# Replacing residues in a minibinder against a Flavobacteriaceae protein

Target, an endonuclease/exonuclease/phosphatase family protein or one domain of it: MLLIIVFVPYGLFENIRTKKRIWVFNTHFDHVGELARIESTKLIINKINAVNTKNYSIILTGDFNLEDSAESIKLLSAQLHDSKLHALQKHGPEGTFNAFKFDKPVITRIDYIFTSPNVTVNKYAVLSDSDHCRYPSDHLPVYTELDIK

Starting 64-residue minibinder: DDPARLWVALFDDDPRSRELARRAMEREARRSGEPVSASDLRLVSDSNLIRGPPGVLRMLESVR

Predicted starting complex, target first:
Amino acid sequence: MLLIIVFVPYGLFENIRTKKRIWVFNTHFDHVGELARIESTKLIINKINAVNTKNYSIILTGDFNLEDSAESIKLLSAQLHDSKLHALQKHGPEGTFNAFKFDKPVITRIDYIFTSPNVTVNKYAVLSDSDHCRYPSDHLPVYTELDIK
Amino acid sequence: DDPARLWVALFDDDPRSRELARRAMEREARRSGEPVSASDLRLVSDSNLIRGPPGVLRMLESVR
Repeated sequence: MLLIIVFVPYGLFENIRTKKRIWVFNTHFDHVGELARIESTKLIINKINAVNTKNYSIILTGDFNLEDSAESIKLLSAQLHDSKLHALQKHGPEGTFNAFKFDKPVITRIDYIFTSPNVTVNKYAVLSDSDHCRYPSDHLPVYTELDIK
Repeated sequence: DDPARLWVALFDDDPRSRELARRAMEREARRSGEPVSASDLRLVSDSNLIRGPPGVLRMLESVR
């Protein structure tokens, strides 16, 4: 069954100091069916391969609404590096989504930063305010420090 | 220094989430031993850019 793909904004960006270029993709997967998510994932992978003829670095970010056991995340991880799994240093809770349950561990991870394999992930962190904390959103920020070739 | 270093954060579009991400990025930049001005990324090609959720583009601007 074919499902309409939601917009996936992307662009080629240049760091004005180093002149290094990167492709940046952002997506948000809806709560709708798993088949739609799989087809959207294949479309994203195909688009990345189609535009990146110069083999620039790739960054794909977004709220995928899927944990890393999902087929869509496995497909992405076969083509790109999941920054959490490839980081040299990691900080913060295991997950990114707490549904405003401030007194519970954050273990559900549905927000990702993927990179092409030629990017080094020096640090990966999920940011939580540990002091007297209430999370400002039901998602915690995800932060990476990357070296781009 | 390392001209290839890039910081990327993904966060909700709300002031506290932005400030938390900004503070964390600033703290990590100071730990490198060399202050890093916000990196500027500028759009080189957008002929296929379709606007969607504001996350990534806003986050890259915030890293600057």

The binder's first strand pairs with the target strand V142–L146, and its helix rests against target L127, P141 and Y143. A binder loop follows a second target stretch, L12–I16. All structures and binding effects here are computed, and none has been tested experimentally.

Replacements are always in the binder. Each design is compared with its parent, the best design so far.

## 1. R5Y

Binder R5, in the first strand, forms salt bridges with target E145 and D147. Does R5Y leave the predicted affinity intact?

No, predicted affinity drops, and the parent stays. The model cannot place this variant reliably, so its contacts are unknown. Removing a positive charge beside two carboxylates is a plausible cause.

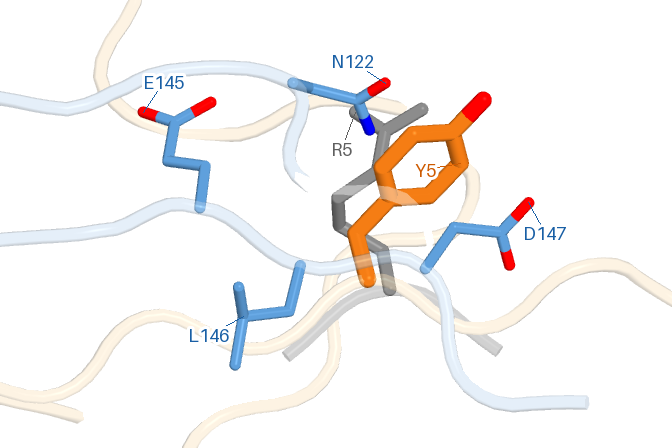
R5Y beside target E145 and D147, with the old side chain gray, the new one orange and target residues blue. The close-ups each come from a single predicted structure, whose polar contacts are dashed; some don't hold up in repeat predictions, and the text doesn't count them.

## 2. W7Y and L49S

Binder W7 lies against target Y143 and E145 and hydrogen-bonds to both. L49, in the second strand, touches target P9 and Y10. Is modeled binding enhanced by W7Y with L49S?

No, it is essentially unaltered, and neither is kept. Y7 retains the packing without the hydrogen bonds, while S49 has no lasting contact. The lost interactions seem dispensable, unless the replacements offset each other.

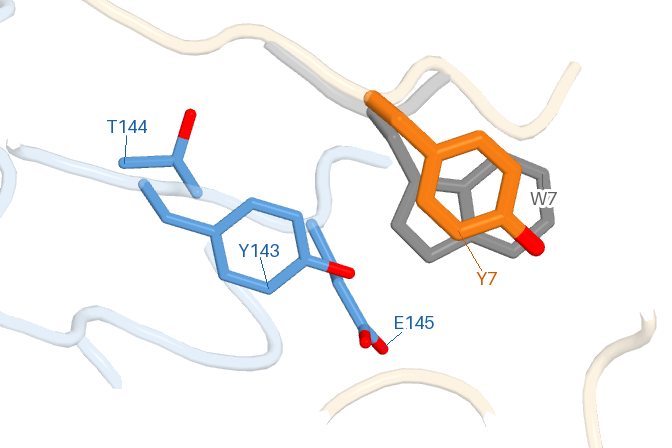
W7Y with target Y143, T144 and E145.

## 3. W7Y and V56N

Binder W7 still contacts target Y143 and E145, while V56, in a loop, only grazes target N26. What is the likely effect of W7Y with V56N?

A large predicted gain in binding, making this the parent. Y7 packs as in design 2, but the binder shifts and N56 forms a backbone hydrogen bond with target I16, replacing one from binder D40. Asparagine may favor a loop shape that allows this pairing, though neither replacement is tested alone.

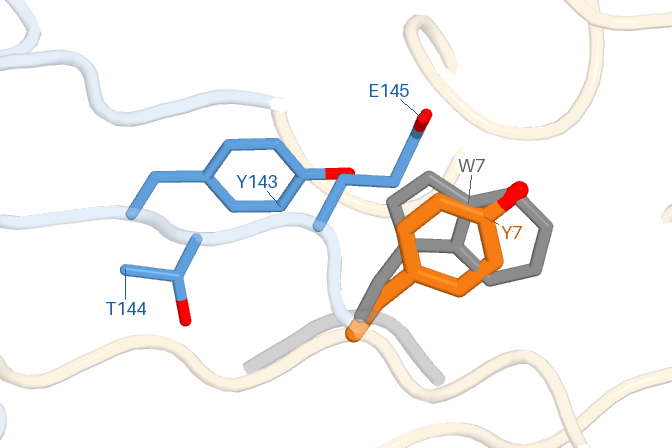
W7Y next to target Y143, T144 and E145.

## 4. S47R

Binder loop residue S47 hydrogen-bonds to target N26. How should S47R rank against the parent in predicted binding?

Level with it, so S47 stays. Arginine gives up the bond and leans on target H28, apparently an even trade.

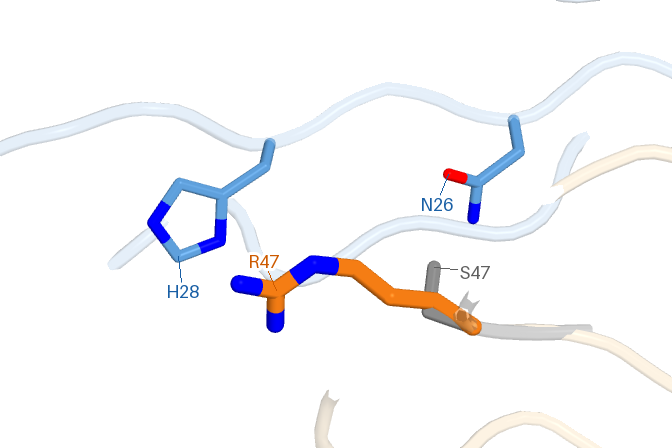
S47R with target N26 and H28.

## 5. M59V and E61F

In the binder's third strand, M59 touches target F13, and E61 contacts target L12 and pairs with its backbone. Would M59V with E61F be expected to bind less well than the parent?

Yes, much less well, and both are dropped. The binder shifts: V59 meets target N26 and T61, while F61 meets target F13 and V24 and loses the L12 pairing. The strand appears to have slipped, but this design cannot show which replacement is responsible.

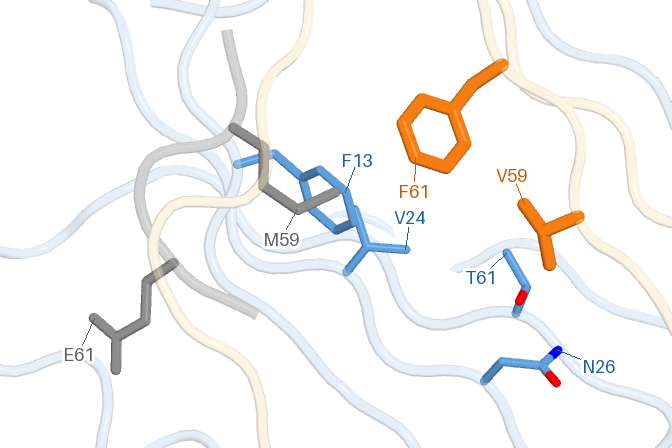
M59V and E61F near target F13, V24, N26 and T61, with the old binder overlaid on the new pose.

## 6. L57Q

Binder L57, in the third strand, rests on target N15. Does L57Q preserve the predicted affinity?

No, it falls sharply, and L57 stays. Q57 makes no consistent target contact, and the binder moves, separating its L6 from target I22 and its R42 from target F13. Leucine may help seat this strand in a way that polar glutamine cannot.

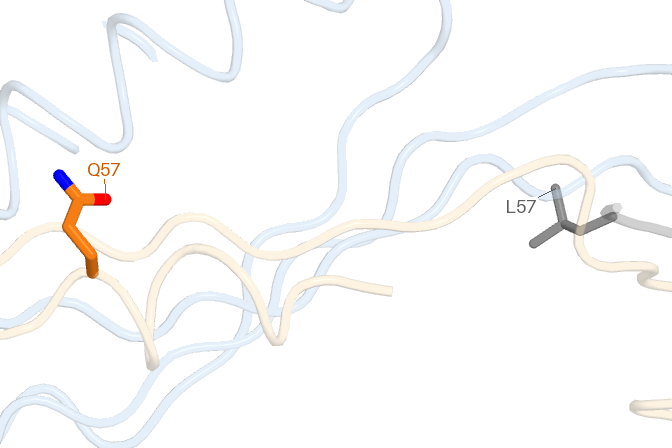
L57Q, with the old binder overlaid on the new pose and no target residue near enough to draw.

## 7. E61K

Binder E61 packs against target L12 and shares a backbone hydrogen bond with it. Does E61K enhance modeled binding?

No, it is greatly diminished, and the parent stays. K61 keeps the backbone bond but loses the packing, and binder V44 leaves target F13 and V24. Lysine may cover this nonpolar spot poorly, although the contacts do not fully explain so large a loss.

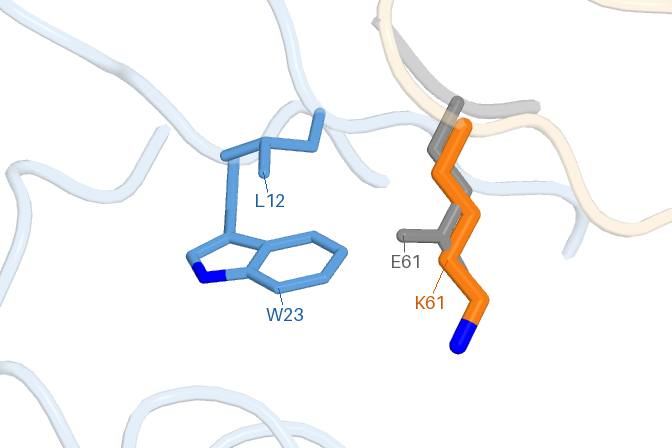
E61K with target L12 and W23.

## 8. L57F and L60V

Binder L57 touches target N15. L60 pairs with the backbone of target L12 and touches L12, E14 and R21. What is the likely effect of L57F with L60V?

A predicted loss in binding, so neither is kept. F57 spreads across target F13, E14, N15 and I22, while binder R42 and V44 lose F13. The shorter V60 no longer reaches target R21. Either crowding by the ring or the shortened side chain could be responsible.

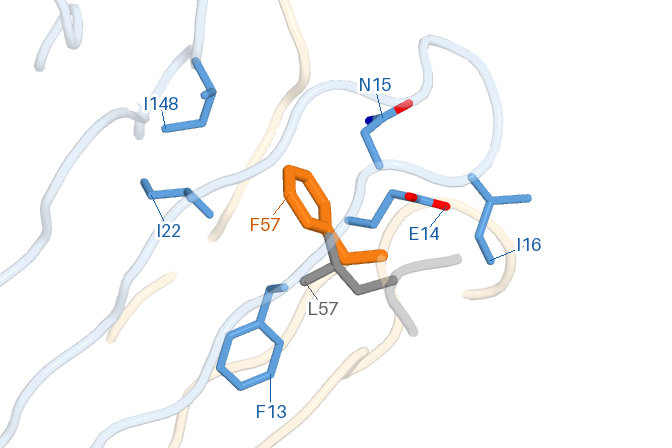
L57F among target F13, E14, N15 and I22.

## 9. N48Q

Binder N48, in the second strand, hydrogen-bonds to target T61. Where should N48Q rank in predicted binding?

Below the parent, which stays. Q48 loses the bond and merely brushes target N26. One extra methylene probably puts the same amide out of position.

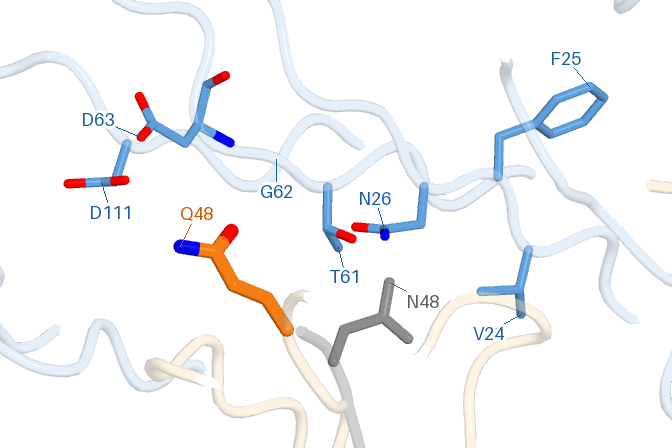
N48Q near target N26, T61 and G62.

## 10. L10T and R42F

Binder L10, in the first strand, touches target T61, G62, D111 and I113 and pairs with the V142 backbone. Loop residue R42 lies on target F13. Would L10T with R42F be expected to bind less well?

No, it is predicted to bind better and becomes the parent. T10 keeps the pairing and the I113 contact, and adds a side-chain hydrogen bond to the target V142 backbone. F42 sets an aromatic ring against target F13. Either could account for the gain, which comes even though binder R5 loses its salt bridge to target E145.

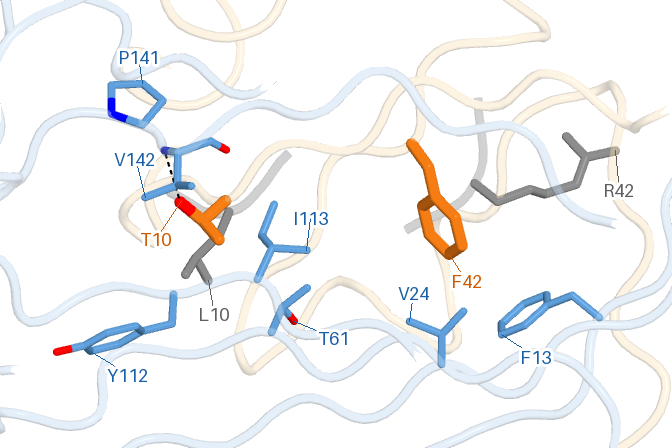
L10T and R42F with target F13, I113 and V142.

## 11. V44S

Binder loop residue V44 sits against target N26 and T61. Does V44S leave the predicted affinity intact?

No, it drops steeply, and V44 stays. Serine hardly reaches target N26, and binder L49 loses target F13. Valine's branched, nonpolar side chain probably fills space that serine leaves open.

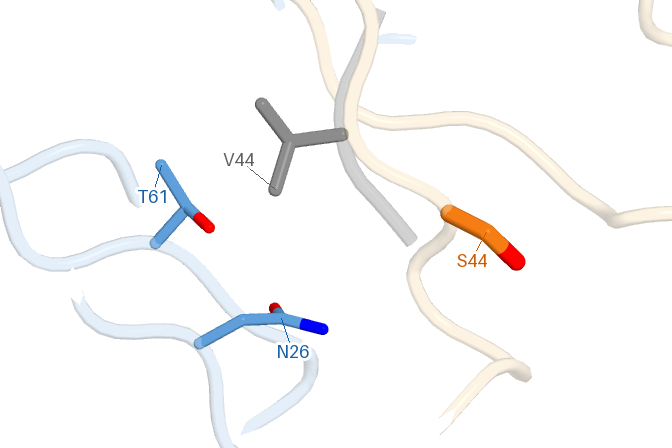
V44S with target N26 and T61.

## 12. L49F

Binder L49 now touches target P9, Y10, F13 and V24. Is modeled binding enhanced by L49F?

No, it is essentially unchanged, and L49 stays. F49 adds target N26 to those contacts, while binder V44 loses target T61. Together with design 2, this suggests that position 49 tolerates quite different side chains.

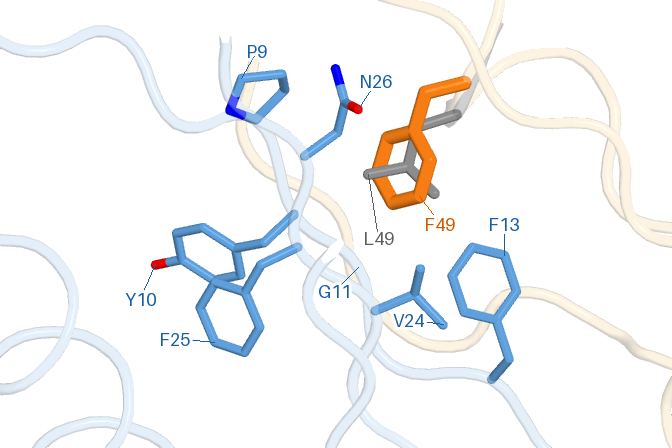
L49F among target P9, Y10, F13, V24 and N26.

## 13. S32R

Binder S32, in the helix, hydrogen-bonds to target K123 and E145. What is the likely effect of S32R?

A predicted gain in binding, giving a new parent. R32 forms a salt bridge with target E145, and binder R5 regains its own bridge to that residue. This acidic spot seems to welcome a second positive charge.

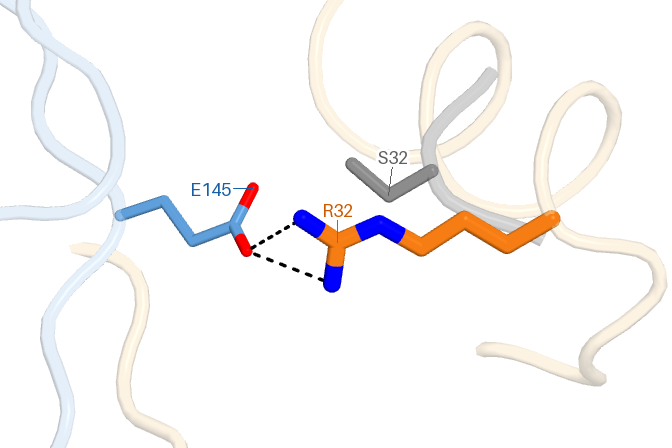
S32R beside target E145, with the old binder overlaid on the new pose.

## 14. E61F

Binder E61 still touches target L12 and pairs with its backbone. How should E61F alone rank in predicted binding?

Above the parent, which it replaces. F61 keeps both interactions and also reaches target W23. A ring probably suits this hydrophobic pair better than glutamate or lysine does. The loss in design 5 may therefore reflect M59V, although that parent was different.

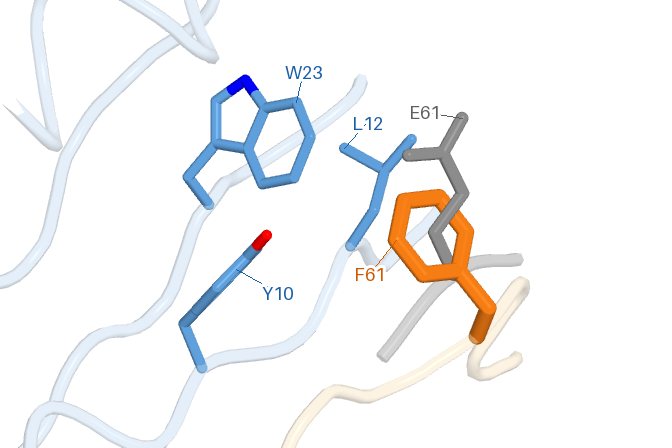
E61F with target Y10, L12 and W23.

## 15. R5L and S62K

Binder R5 forms salt bridges with target E145 and D147, while S62, in the third strand, skims target Y10 and G11. Would R5L with S62K be expected to bind less well?

Yes, far less well, and both are dropped. L5 touches target D147 but cannot form salt bridges, and K62 finds no stable partner. As in design 1, the lost charge is a likely cause, though S62K may contribute.

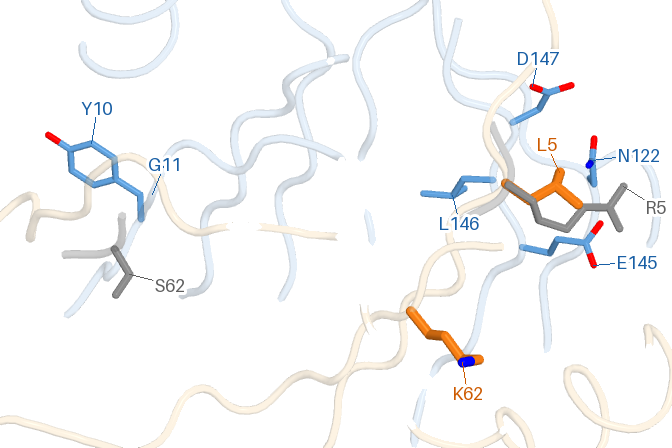
R5L and S62K with target Y10, G11, E145 and D147.

## 16. D14N

Binder loop residue D14 makes only glancing contact with target P136 and S137. Does D14N preserve the predicted affinity?

No, it falls a long way, and D14 stays. N14 is just as peripheral, yet the binder shifts and its T10, F42 and V44 lose target T61, F13 and Y10, respectively. The local contacts do not explain this. Aspartate may help shape the binder's own loop.

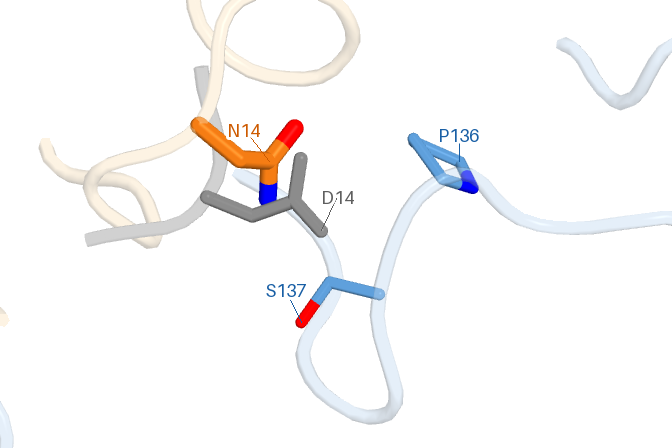
D14N near target P136 and S137.

## 17. D12N and S17T

Binder loop residue D12 hydrogen-bonds to target S137 and touches H139, close to the like-charged D138. S17, in the helix, lightly brushes target P136, S137, H139 and P141. Is modeled binding enhanced by D12N with S17T?

No, it is much diminished, and the parent stays. N12 keeps the S137 bond but loses H139. T17 settles on target P141, which binder F11 no longer touches. Any relief of charge repulsion seems outweighed by disturbed packing, but the two effects cannot be separated.

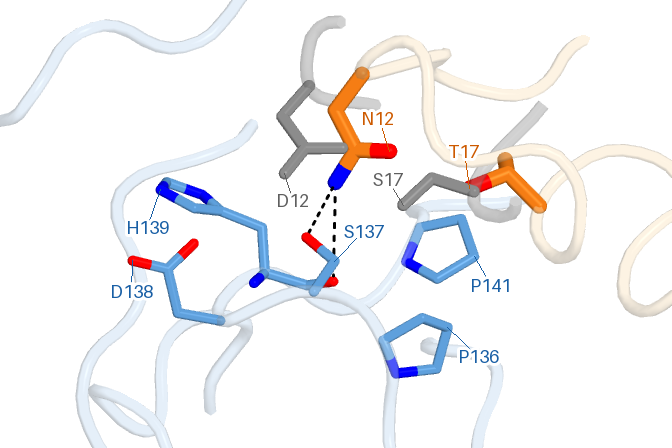
D12N and S17T with target S137, D138, H139 and P141.

## What this target wants from a binder

Design 14 is the best overall, carrying W7Y, L10T, S32R, R42F, V56N and E61F. It has a confidently modeled interface and is predicted to bind far better than the start.

Its sequence: DDPARLYVATFDDDPRSRELARRAMEREARRRGEPVSASDLFLVSDSNLIRGPPGNLRMLFSVR

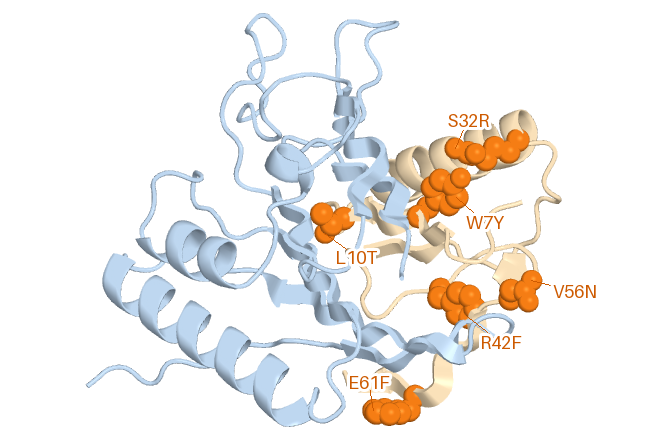
The final complex, with the target pale blue, the binder pale orange and side chains that differ from the start as orange spheres.

The predictions favor backbone pairing along two target stretches. Binder residues 4, 6, 8 and 10 follow target V142–I148, while residues 56, 58, 60, 61 and 63 follow target Y10–I16. Y7 with N56, and T10 with F42, are favored as pairs.

For side chains, they favor arginines at binder positions 5 and 32, facing the acidic target E145/D147 patch, and phenylalanine at 61 against target L12 and W23. Nonpolar binder F42, V44, L57 and M59 gather around target F13. Binder positions 47 and 49 appear more forgiving.

The predictions argue against removing the charge at binder position 5, putting polar residues at 44 or 57, lengthening N48 or placing lysine at 61. They also favor leaving binder D12, D14 and S17 alone, since even conservative replacements there accompany large modeled losses.